Mutating an antibody Fv against a peptidase A2 domain-containing protein

The target is a peptidase A2 domain-containing protein from Chloroflexota, or possibly one domain of it.

Target sequence: MNYAYLSDYAPPAPALQISLGYPAGVLSVGPVTAIVDTGADGTLIPRVLIEDVGAPFVDDVRIRSHWGEWRNAPVFAVDIGVGEMRLPGVEVVGDEWGQEIVLGRNVLNRLVLLLDGPHGLVRLLNSGLALPRGADSCQTDPHWF

Starting Fv, numbered sequentially along each chain: VH: QVQLQESGPGLVKPSETLSLTCTVSGFTDDFFYIHWVRQAPGKGLEWLGVISSEDFTYYNTPFTSRLTISVDTSKNQFSLKLSSVTAADTAVYYCARQGLDGFDHWGQGTLVTVSS VL: EIVLTQSPDFQSVTPKEKVTITCRASQSVRPFLHWYQQKPDQSPKLLIKHASELESGIPSRFSGSGSGTDFTLTINSLEAEDAATYYCQQHKSIPLTFGQGTKLEIK

Predicted structure:
């Protein structure tokens, strides 16, 4: 699966198309665009999308803004669909301010991505893998790199 | 192909704990859900709860104090424990896999009778 | 919790007839409603997902329709092997719920 970088950014940003759902429910929201941000620890989703999904509240966390102010932010559990995969029970921060989904490492560490900056494409390689469930192994076909 | 098989004792005494195992075989995905559903004799389907391959769990409200669902990833085994059982817990118990949507694979079911 | 009410509870049917079963949700489940068939002494079998999407390997005489709160399962030209209990299930949110079932018997 190939996904275009977002040219709305300067320089353009890597992005994926994802779907969202209630944990163990259907993926009721999406597809929507999400920014790939390997520098982010966690994932941010706009509160309007969280409400559309009806996602269950998990907890509050304190986060520090880039201006040094501490703020409470709610955490929710969602399922994230990307390619042919469904990531179960991902904890995400509900964002009341932004309109963008930011995928952090709690999502990205489950994906095999190729960031092809010269072509402006993100390539999701997991959708081409047949992984044995009981083996607890994951191998990327080397000819993709 | 994906296969599910429930196993456990068919007879449990009142006030004791019902304990079942669902063994999943056949490989498709790293990430999936296993649901537990029961059906009392001659009655409809009742959803009990769910566990993910990454140990995310959720229980139906009437069962939150008595039900534990767990996973042993080394054995691809999913367990259900229901404590303090009564005759009302007599049912066929199913495990079912959630694919992308819906329960596309079901175990054969196992009857558990609660009787002294 | 989302309550699903099926109608009818029971229906005696003749082969080759068109059969319609309804499922009403207490609140909108959009198209996130599934239909299962359960033959006597068997596990449930997924027939239709998302109100209208026929599962692979299911005969084309089965169809589903509806959105929001009102859903219909239709069997065009009933066959004897279709004698079973049919359940709707909402998959919009946890707790997942089933309708009470509709039993079809052959006359």
């Amino acid at each position: 699966m190939n996904y275009a970088y977002l040219s709305d950014y300067a320089p353009p940003a890597p992005a994926l198309q994802i779907s969202l759902g209630y944990p163990a429910g259907v993926l009721s929201v999406g597809p929507v665009t999400a920014i790939v941000d390997t520098g982010a620890d966690g994932t941010l989703i706009p509160r309007v999308l969280i409400e559309d999904v009806g996602a269950p509240f998990v907890d509050d966390v304190r986060i520090r803004s880039h201006w040094g102010e501490w703020r409470n932010a709610p955490v929710f559990a969602v399922d994230i669909g990307v390619g042919e995969m469904r990531l179960p029970g991902v904890e995400v921060v509900g964002d009341e301010w932004g309109q963008e989904i930011v995928l952090g490492r709690n999502v990205l560490n489950r994906l095999v991505l190729l960031l092809d900056g010269p072509h402006g494409l993100v390539r999701l390689l997991n959708s081409g893998l047949a992984l044995p469930r009981g083996a607890d192994s994951c191998q990327t076909d080397p000819h993709w790199f | 192909q994906v296969q599910l098989q429930e196993s456990g004792p068919g007879l449990v005494k009142p006030s004791e704990t019902l304990s079942l195992t669902c063994t999943v075989s056949g490989f498709t995905d790293d990430f999936f859900y296993i649901h537990w559903v029961r059906q009392a004799p001659g009655k409809g389907l009742e959803w009990l709860g769910v566990i993910s391959s990454e140990d995310f769990t959720y229980y139906n409200t009437p069962f939150t104090s008595r039900l534990t669902i767990s996973v042993d990833t080394s054995k691809n085994q999913f367990s259900l424990k229901l404590s303090s059982v009564t005759a009302a817990d007599t049912a066929v118990y199913y495990c079912a896999r959630q694919g992308l949507d819906g329960f596309d694979h079901w175990g054969q079911g196992t009857l558990v009778t609660v009787s002294s | 919790e989302i309550v699903l009410t099926q109608s009818p509870d029971f229906q005696s049917v003749t082969p080759k007839e068109k059969v319609t079963i309804t499922c009403r949700a207490s609140q909108s489940v959009r198209p996130f409603l599934h239909w299962y068939q359960q033959k006597p002494d068997q596990s449930p079998k997924l027939l239709i997902k998302h109100a209208s999407e026929l599962e692979s390997g299911i005969p084309s005489r089965f169809s589903g329709s509806g959105s929001g709160t009102d859903f219909t399962l239709t069997i065009n030209s009933l066959e004897a092997e279709d004698a079973a209990t049919y359940y709707c299930q909402q998959h919009k949110s946890i707790p997942l719920t089933f309708g009470q079932g509709t039993k079809l018997e052959i006359k």

Every structure here, and every gain or loss in binding, is a computational estimate rather than a measurement.

1. Problem: What do heavy F32Y and light F32Y, one in each CDR1, do to the starting design? Solution: Predicted binding is improved, and this variant becomes the parent, the design that further mutations build on. The starting Fv cannot be placed reliably on the target. Now light Y32 rests against target V26, while heavy Y32 makes no lasting contact. Each mutation adds a hydroxyl to an aromatic ring, and either could be responsible.

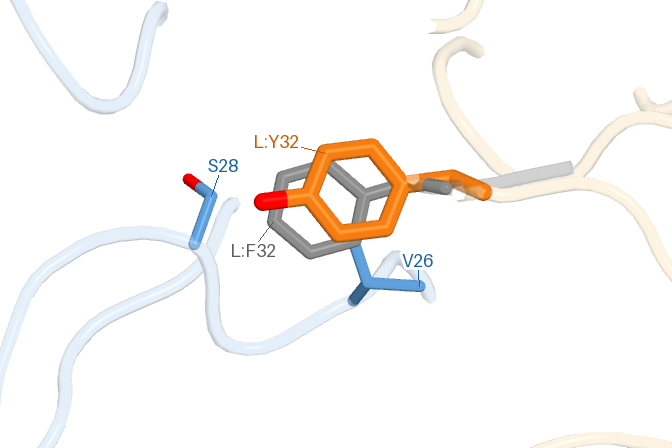
Light F32Y beside target V26 and S28, with the old side chain gray, the new one orange and target residues blue. Only one of the repeated predictions is pictured each time, with dashes for its possible hydrogen bonds; the text counts only contacts that most of the models share.

2. Problem: How does the parent respond to heavy E54L and Q98L? Solution: Predicted binding is greatly reduced, and no convincing complex emerges. In the parent, heavy E54 in CDR-H2 forms a salt bridge with target R110, and heavy Q98 in CDR-H3 hydrogen-bonds to the backbone of target A24. Leucine's side chain can do neither, which may explain the loss.

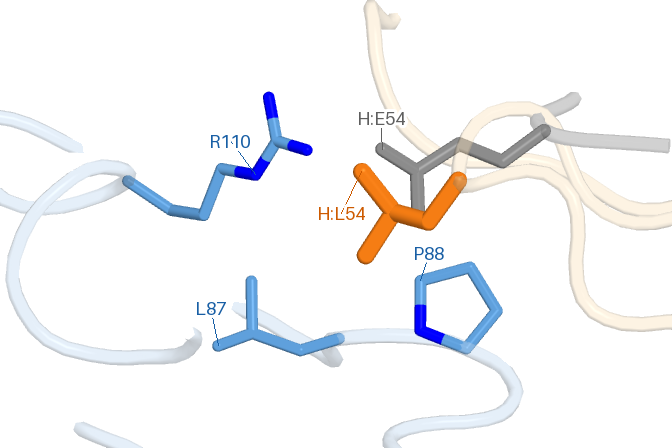
Heavy E54L with target L87, P88 and R110.

3. Problem: What follows from heavy F31D and F56Y? Solution: The variant is a much poorer predicted binder, with no dependable placement. Heavy F31 in CDR-H1 lies against target M85, L87, P88 and R110, a largely hydrophobic patch that probably suits a ring better than a small, charged aspartate. Heavy F56 in CDR-H2 also touches the target, at P23 and G89, so this round cannot assign blame.

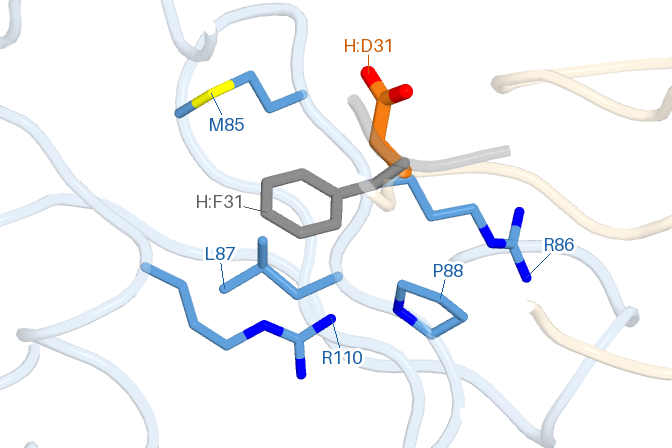
Heavy F31D with target M85, L87, P88 and R110.

4. Problem: What if heavy F31D is paired with light K92Q? Solution: Predicted binding is sharply reduced, and the docking becomes uncertain. Light K92 in CDR-L3 has no persistent target contact in this parent, so losing the heavy F31 ring is the likelier cause.

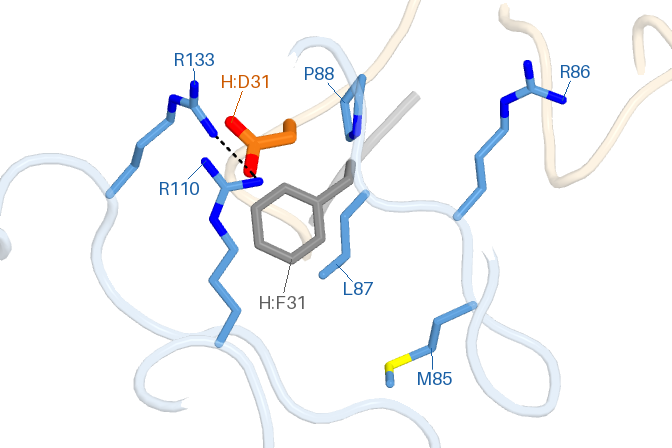
Heavy F31D near target L87, P88, R110 and R133.

5. Problem: How does heavy F31D fare alongside light H91A? Solution: This is a far poorer predicted binder, lacking a trustworthy pose. In the parent, light H91 in CDR-L3 hydrogen-bonds to the backbone of target A24 and leans on target G25. Both mutations remove rings from the interface, and both may contribute.

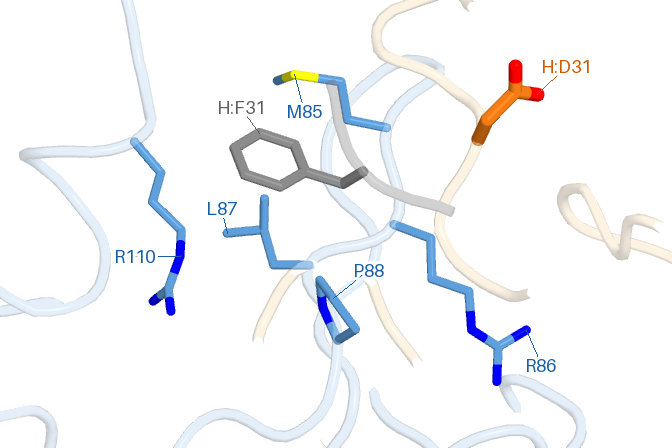
Heavy F31D, overlaid on the parent's pose, with target M85, L87, P88 and R110.

6. Problem: What comes of combining heavy T28S, heavy F31D and light I94N? Solution: Predicted binding is greatly reduced, leaving the Fv without a clear position. Heavy T28 in CDR-H1 has no regular partner, but light I94 in CDR-L3 sits against target Y22. Making both light I94 and heavy F31 polar plausibly costs hydrophobic packing on each chain.

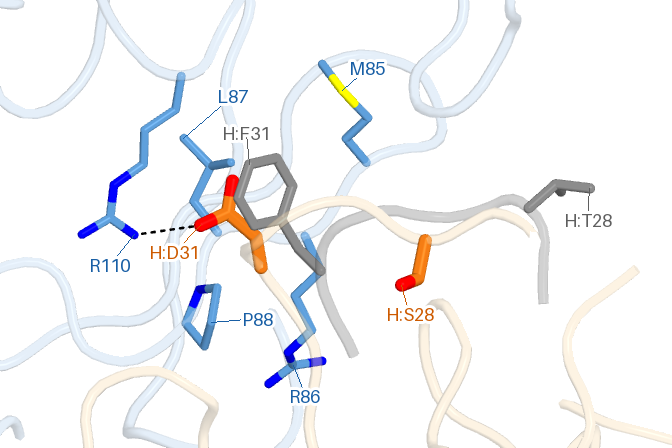
Heavy F31D and T28S with target M85, L87, P88 and R110.

7. Problem: What is the effect of heavy V50M and Q98Y? Solution: They yield a much poorer predicted binder whose placement is unresolved. Heavy V50 in CDR-H2 and heavy Q98 both meet target A24 in the parent. Larger side chains may crowd that spot or disrupt the glutamine's hydrogen bond to the target backbone.

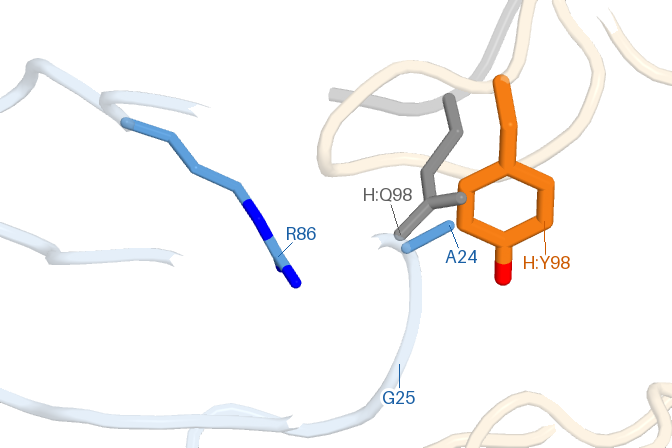
Heavy Q98Y with target A24, G25 and R86.

8. Problem: Where do heavy S53T, F56Y and Y58V, all in CDR-H2, take the design? Solution: Predicted binding is improved, and all three pass into the new parent. Heavy Y56 keeps the ring's contacts with target P23 and G89 and also reaches target A77. Heavy positions 53 and 58 make no consistent contact before or after. Elsewhere, heavy Q98 gains a hydrogen bond to the backbone of target G25, while heavy F31 loses target M85. The tyrosine's reach may help, though its effect is not isolated. Its acceptance here points to heavy F31D as the trouble in round 3.

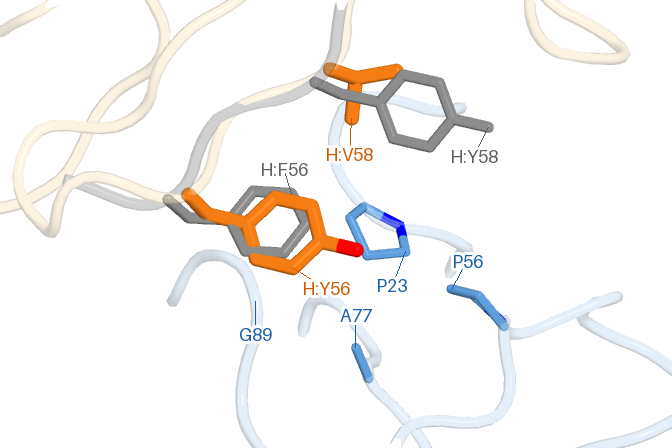
Heavy F56Y and Y58V with target P23, P56, A77 and G89.

9. Problem: How does this parent take heavy F31D and Q98L? Solution: Predicted binding is steeply reduced, with no reliable complex. The pair removes the ring lying against target L87, P88 and R110, and the amide bonded to the backbone of target A24 and G25. Either loss could matter.

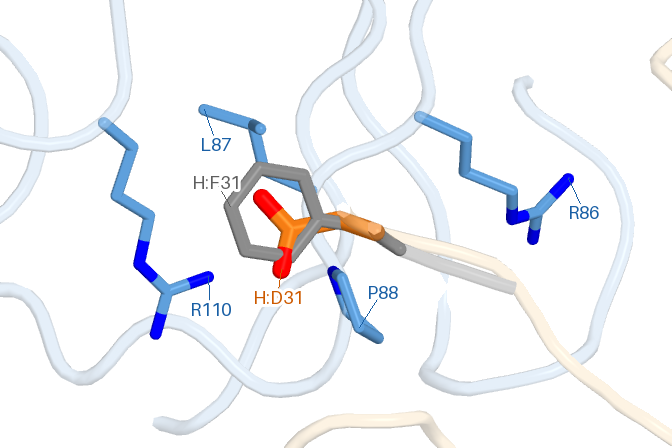
Heavy F31D with target R86, L87, P88 and R110.

10. Problem: What about heavy Q98L with heavy T28S? Solution: The result is a far poorer predicted binder that cannot be docked with confidence. Heavy T28 has no stable contact to lose, so suspicion falls on heavy Q98L. Leucine is similar in size to glutamine but offers the target backbone no side-chain hydrogen bond.

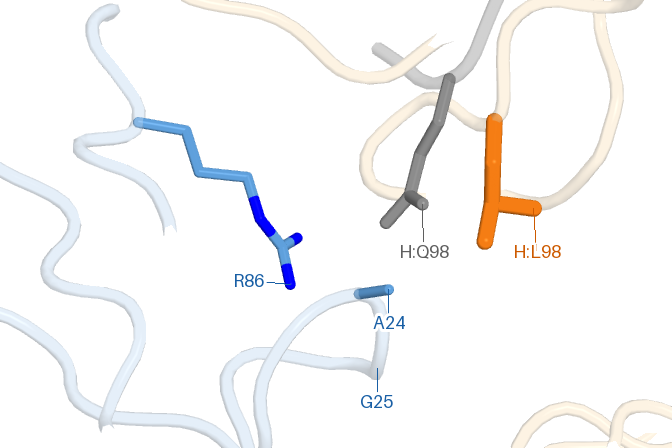
Heavy Q98L with target A24, G25 and R86.

11. Problem: What happens when heavy F31D joins heavy E54L? Solution: Predicted binding is reduced. Heavy D31 takes over the salt bridge to target R110 and still touches target L87 and P88, while heavy L54 settles against that proline. Heavy S52 gains a hydrogen bond to the backbone of target P88, but those from heavy Q98 to target G25 and light H91 to target Y22 disappear. Relocating the acid may compensate in part.

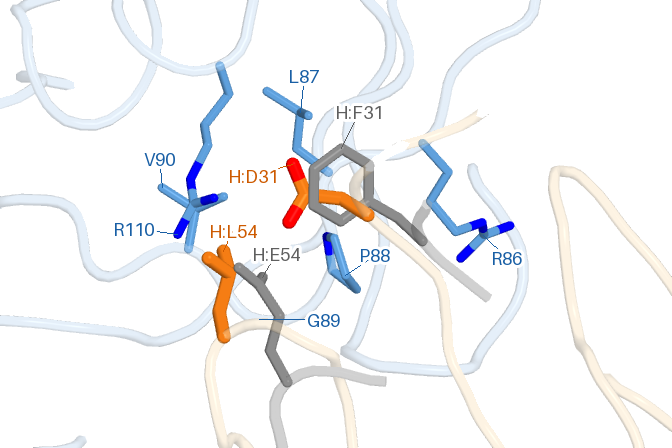
Heavy F31D and E54L with target L87, P88, G89 and R110.

12. Problem: How do heavy D30E, light S93G and light L96E act together? Solution: They make a poorer predicted binder. Heavy position 30 in CDR-H1 stays without a firm contact. In CDR-L3, light G93 loses the serine's backbone hydrogen bond to target Y22, and light position 96 goes from grazing target Y22 to grazing target A24. The backbones of light H91 and K92 also release target Y22, although light H91 gains a main-chain bond with target V26. Glycine's flexibility or glutamate's charge may unsettle the loop.

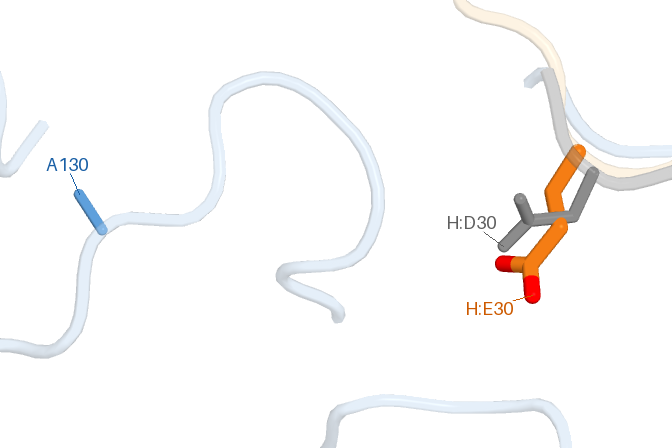
Heavy D30E with target A130.

13. Problem: What does pairing heavy E54L with light H91A do? Solution: Predicted binding is greatly reduced. Heavy L54 touches target P88 and R110 but cannot form the salt bridge. Light A91 only brushes target G25 and V26, and the histidine's hydrogen bonds to target Y22 and A24 are gone. Heavy V50 slips off target A24, and the bonds from heavy Q98 to target G25 and light K92 to target Y22 break. A new bond from heavy S52 to target P88 apparently cannot offset this.

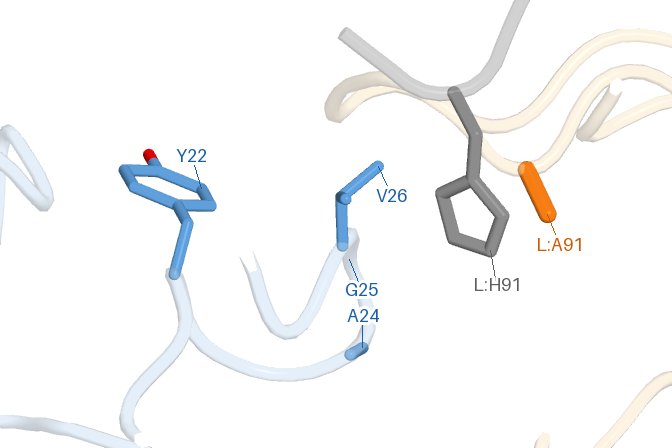
Light H91A with target Y22, A24, G25 and V26.

14. Problem: What results from heavy T28S with light K92Q? Solution: Predicted binding is improved, and both mutations join the parent. Heavy S28, like the threonine, has no sustained contact. Light Q92 keeps the lysine's backbone hydrogen bond to target Y22, and heavy Q98 loses its bond to target G25. These contacts do not explain the gain.

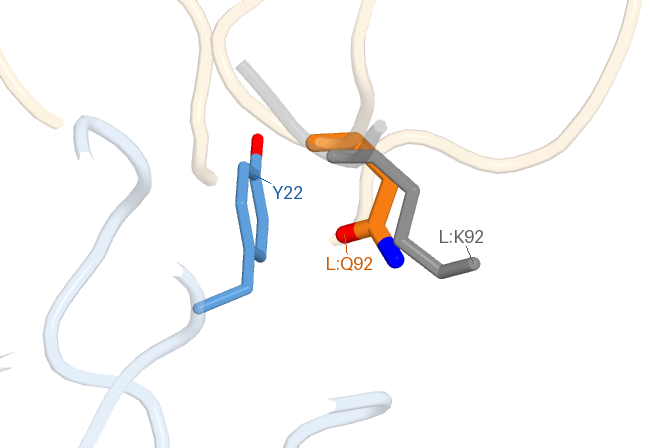
Light K92Q with target Y22.

15. Problem: How do heavy F31D and F103L affect this parent? Solution: It becomes a much poorer predicted binder. Heavy D31 forms a salt bridge with target R110 and retains target P88, but loses target L87. Heavy Y56 parts from target A77 and light H91 from target V26, although heavy Q98 regains its bond to target G25. Charge pairing seems a poor substitute for the ring's packing. Heavy position 103 has no steady contact either way, but its mutation might reshape CDR-H3.

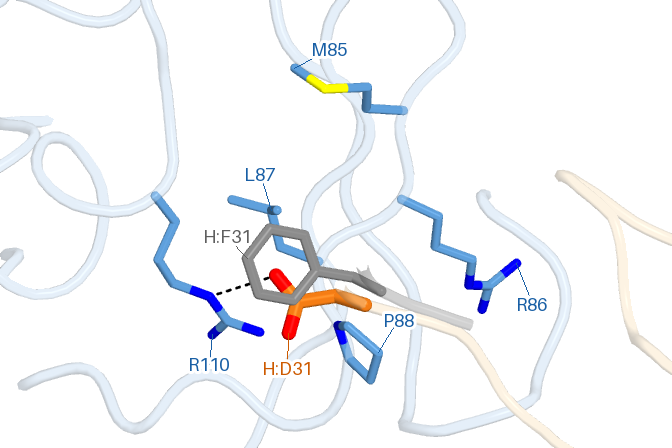
Heavy F31D beside target M85, R86, L87, P88 and R110.

The best design comes from round 14 and carries heavy T28S, F32Y, S53T, F56Y and Y58V with light F32Y and K92Q. It is a far better predicted binder than the start, with a moderately confident modelled interface.

Final sequence: VH: QVQLQESGPGLVKPSETLSLTCTVSGFSDDFYYIHWVRQAPGKGLEWLGVISTEDYTVYNTPFTSRLTISVDTSKNQFSLKLSSVTAADTAVYYCARQGLDGFDHWGQGTLVTVSS VL: EIVLTQSPDFQSVTPKEKVTITCRASQSVRPYLHWYQQKPDQSPKLLIKHASELESGIPSRFSGSGSGTDFTLTINSLEAEDAATYYCQQHQSIPLTFGQGTKLEIK

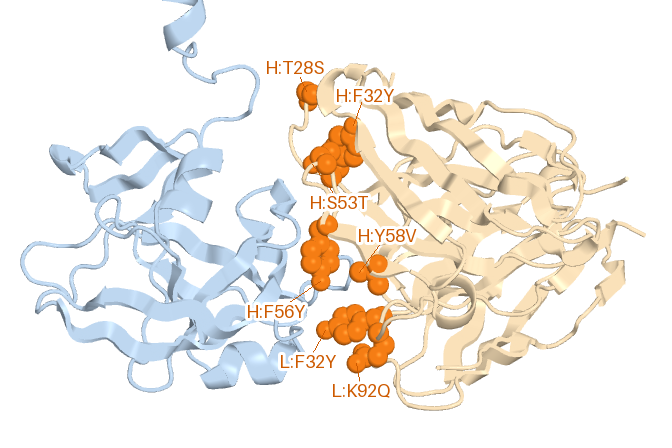
The whole final complex, with the target pale blue, the binder pale orange and side chains that differ from the start as orange spheres.

What does this target want from a binder? The predictions favor aromatic rings at heavy 31, against target L87, P88 and R110, and at heavy 56, against target P23, A77 and G89, plus an acid at heavy 54 for target R110. Along the target loop from Y22 to S28, they favor heavy Q98 and light H91 bonding to the backbone, with packing from heavy V50, light Y32 and light I94, and the backbone of light 91 to 93 holding target Y22. Heavy Y33 also bonds to target A24, D79 and G89, and heavy D101 pairs with target R86, though neither is tested by mutation.

The predictions disfavor combinations that put aspartate at heavy 31, leucine at heavy 54, leucine or tyrosine at heavy 98, or alanine at light 91, or that loosen CDR-L3 from target Y22. Because every round changes several residues, these preferences for single positions remain inferences.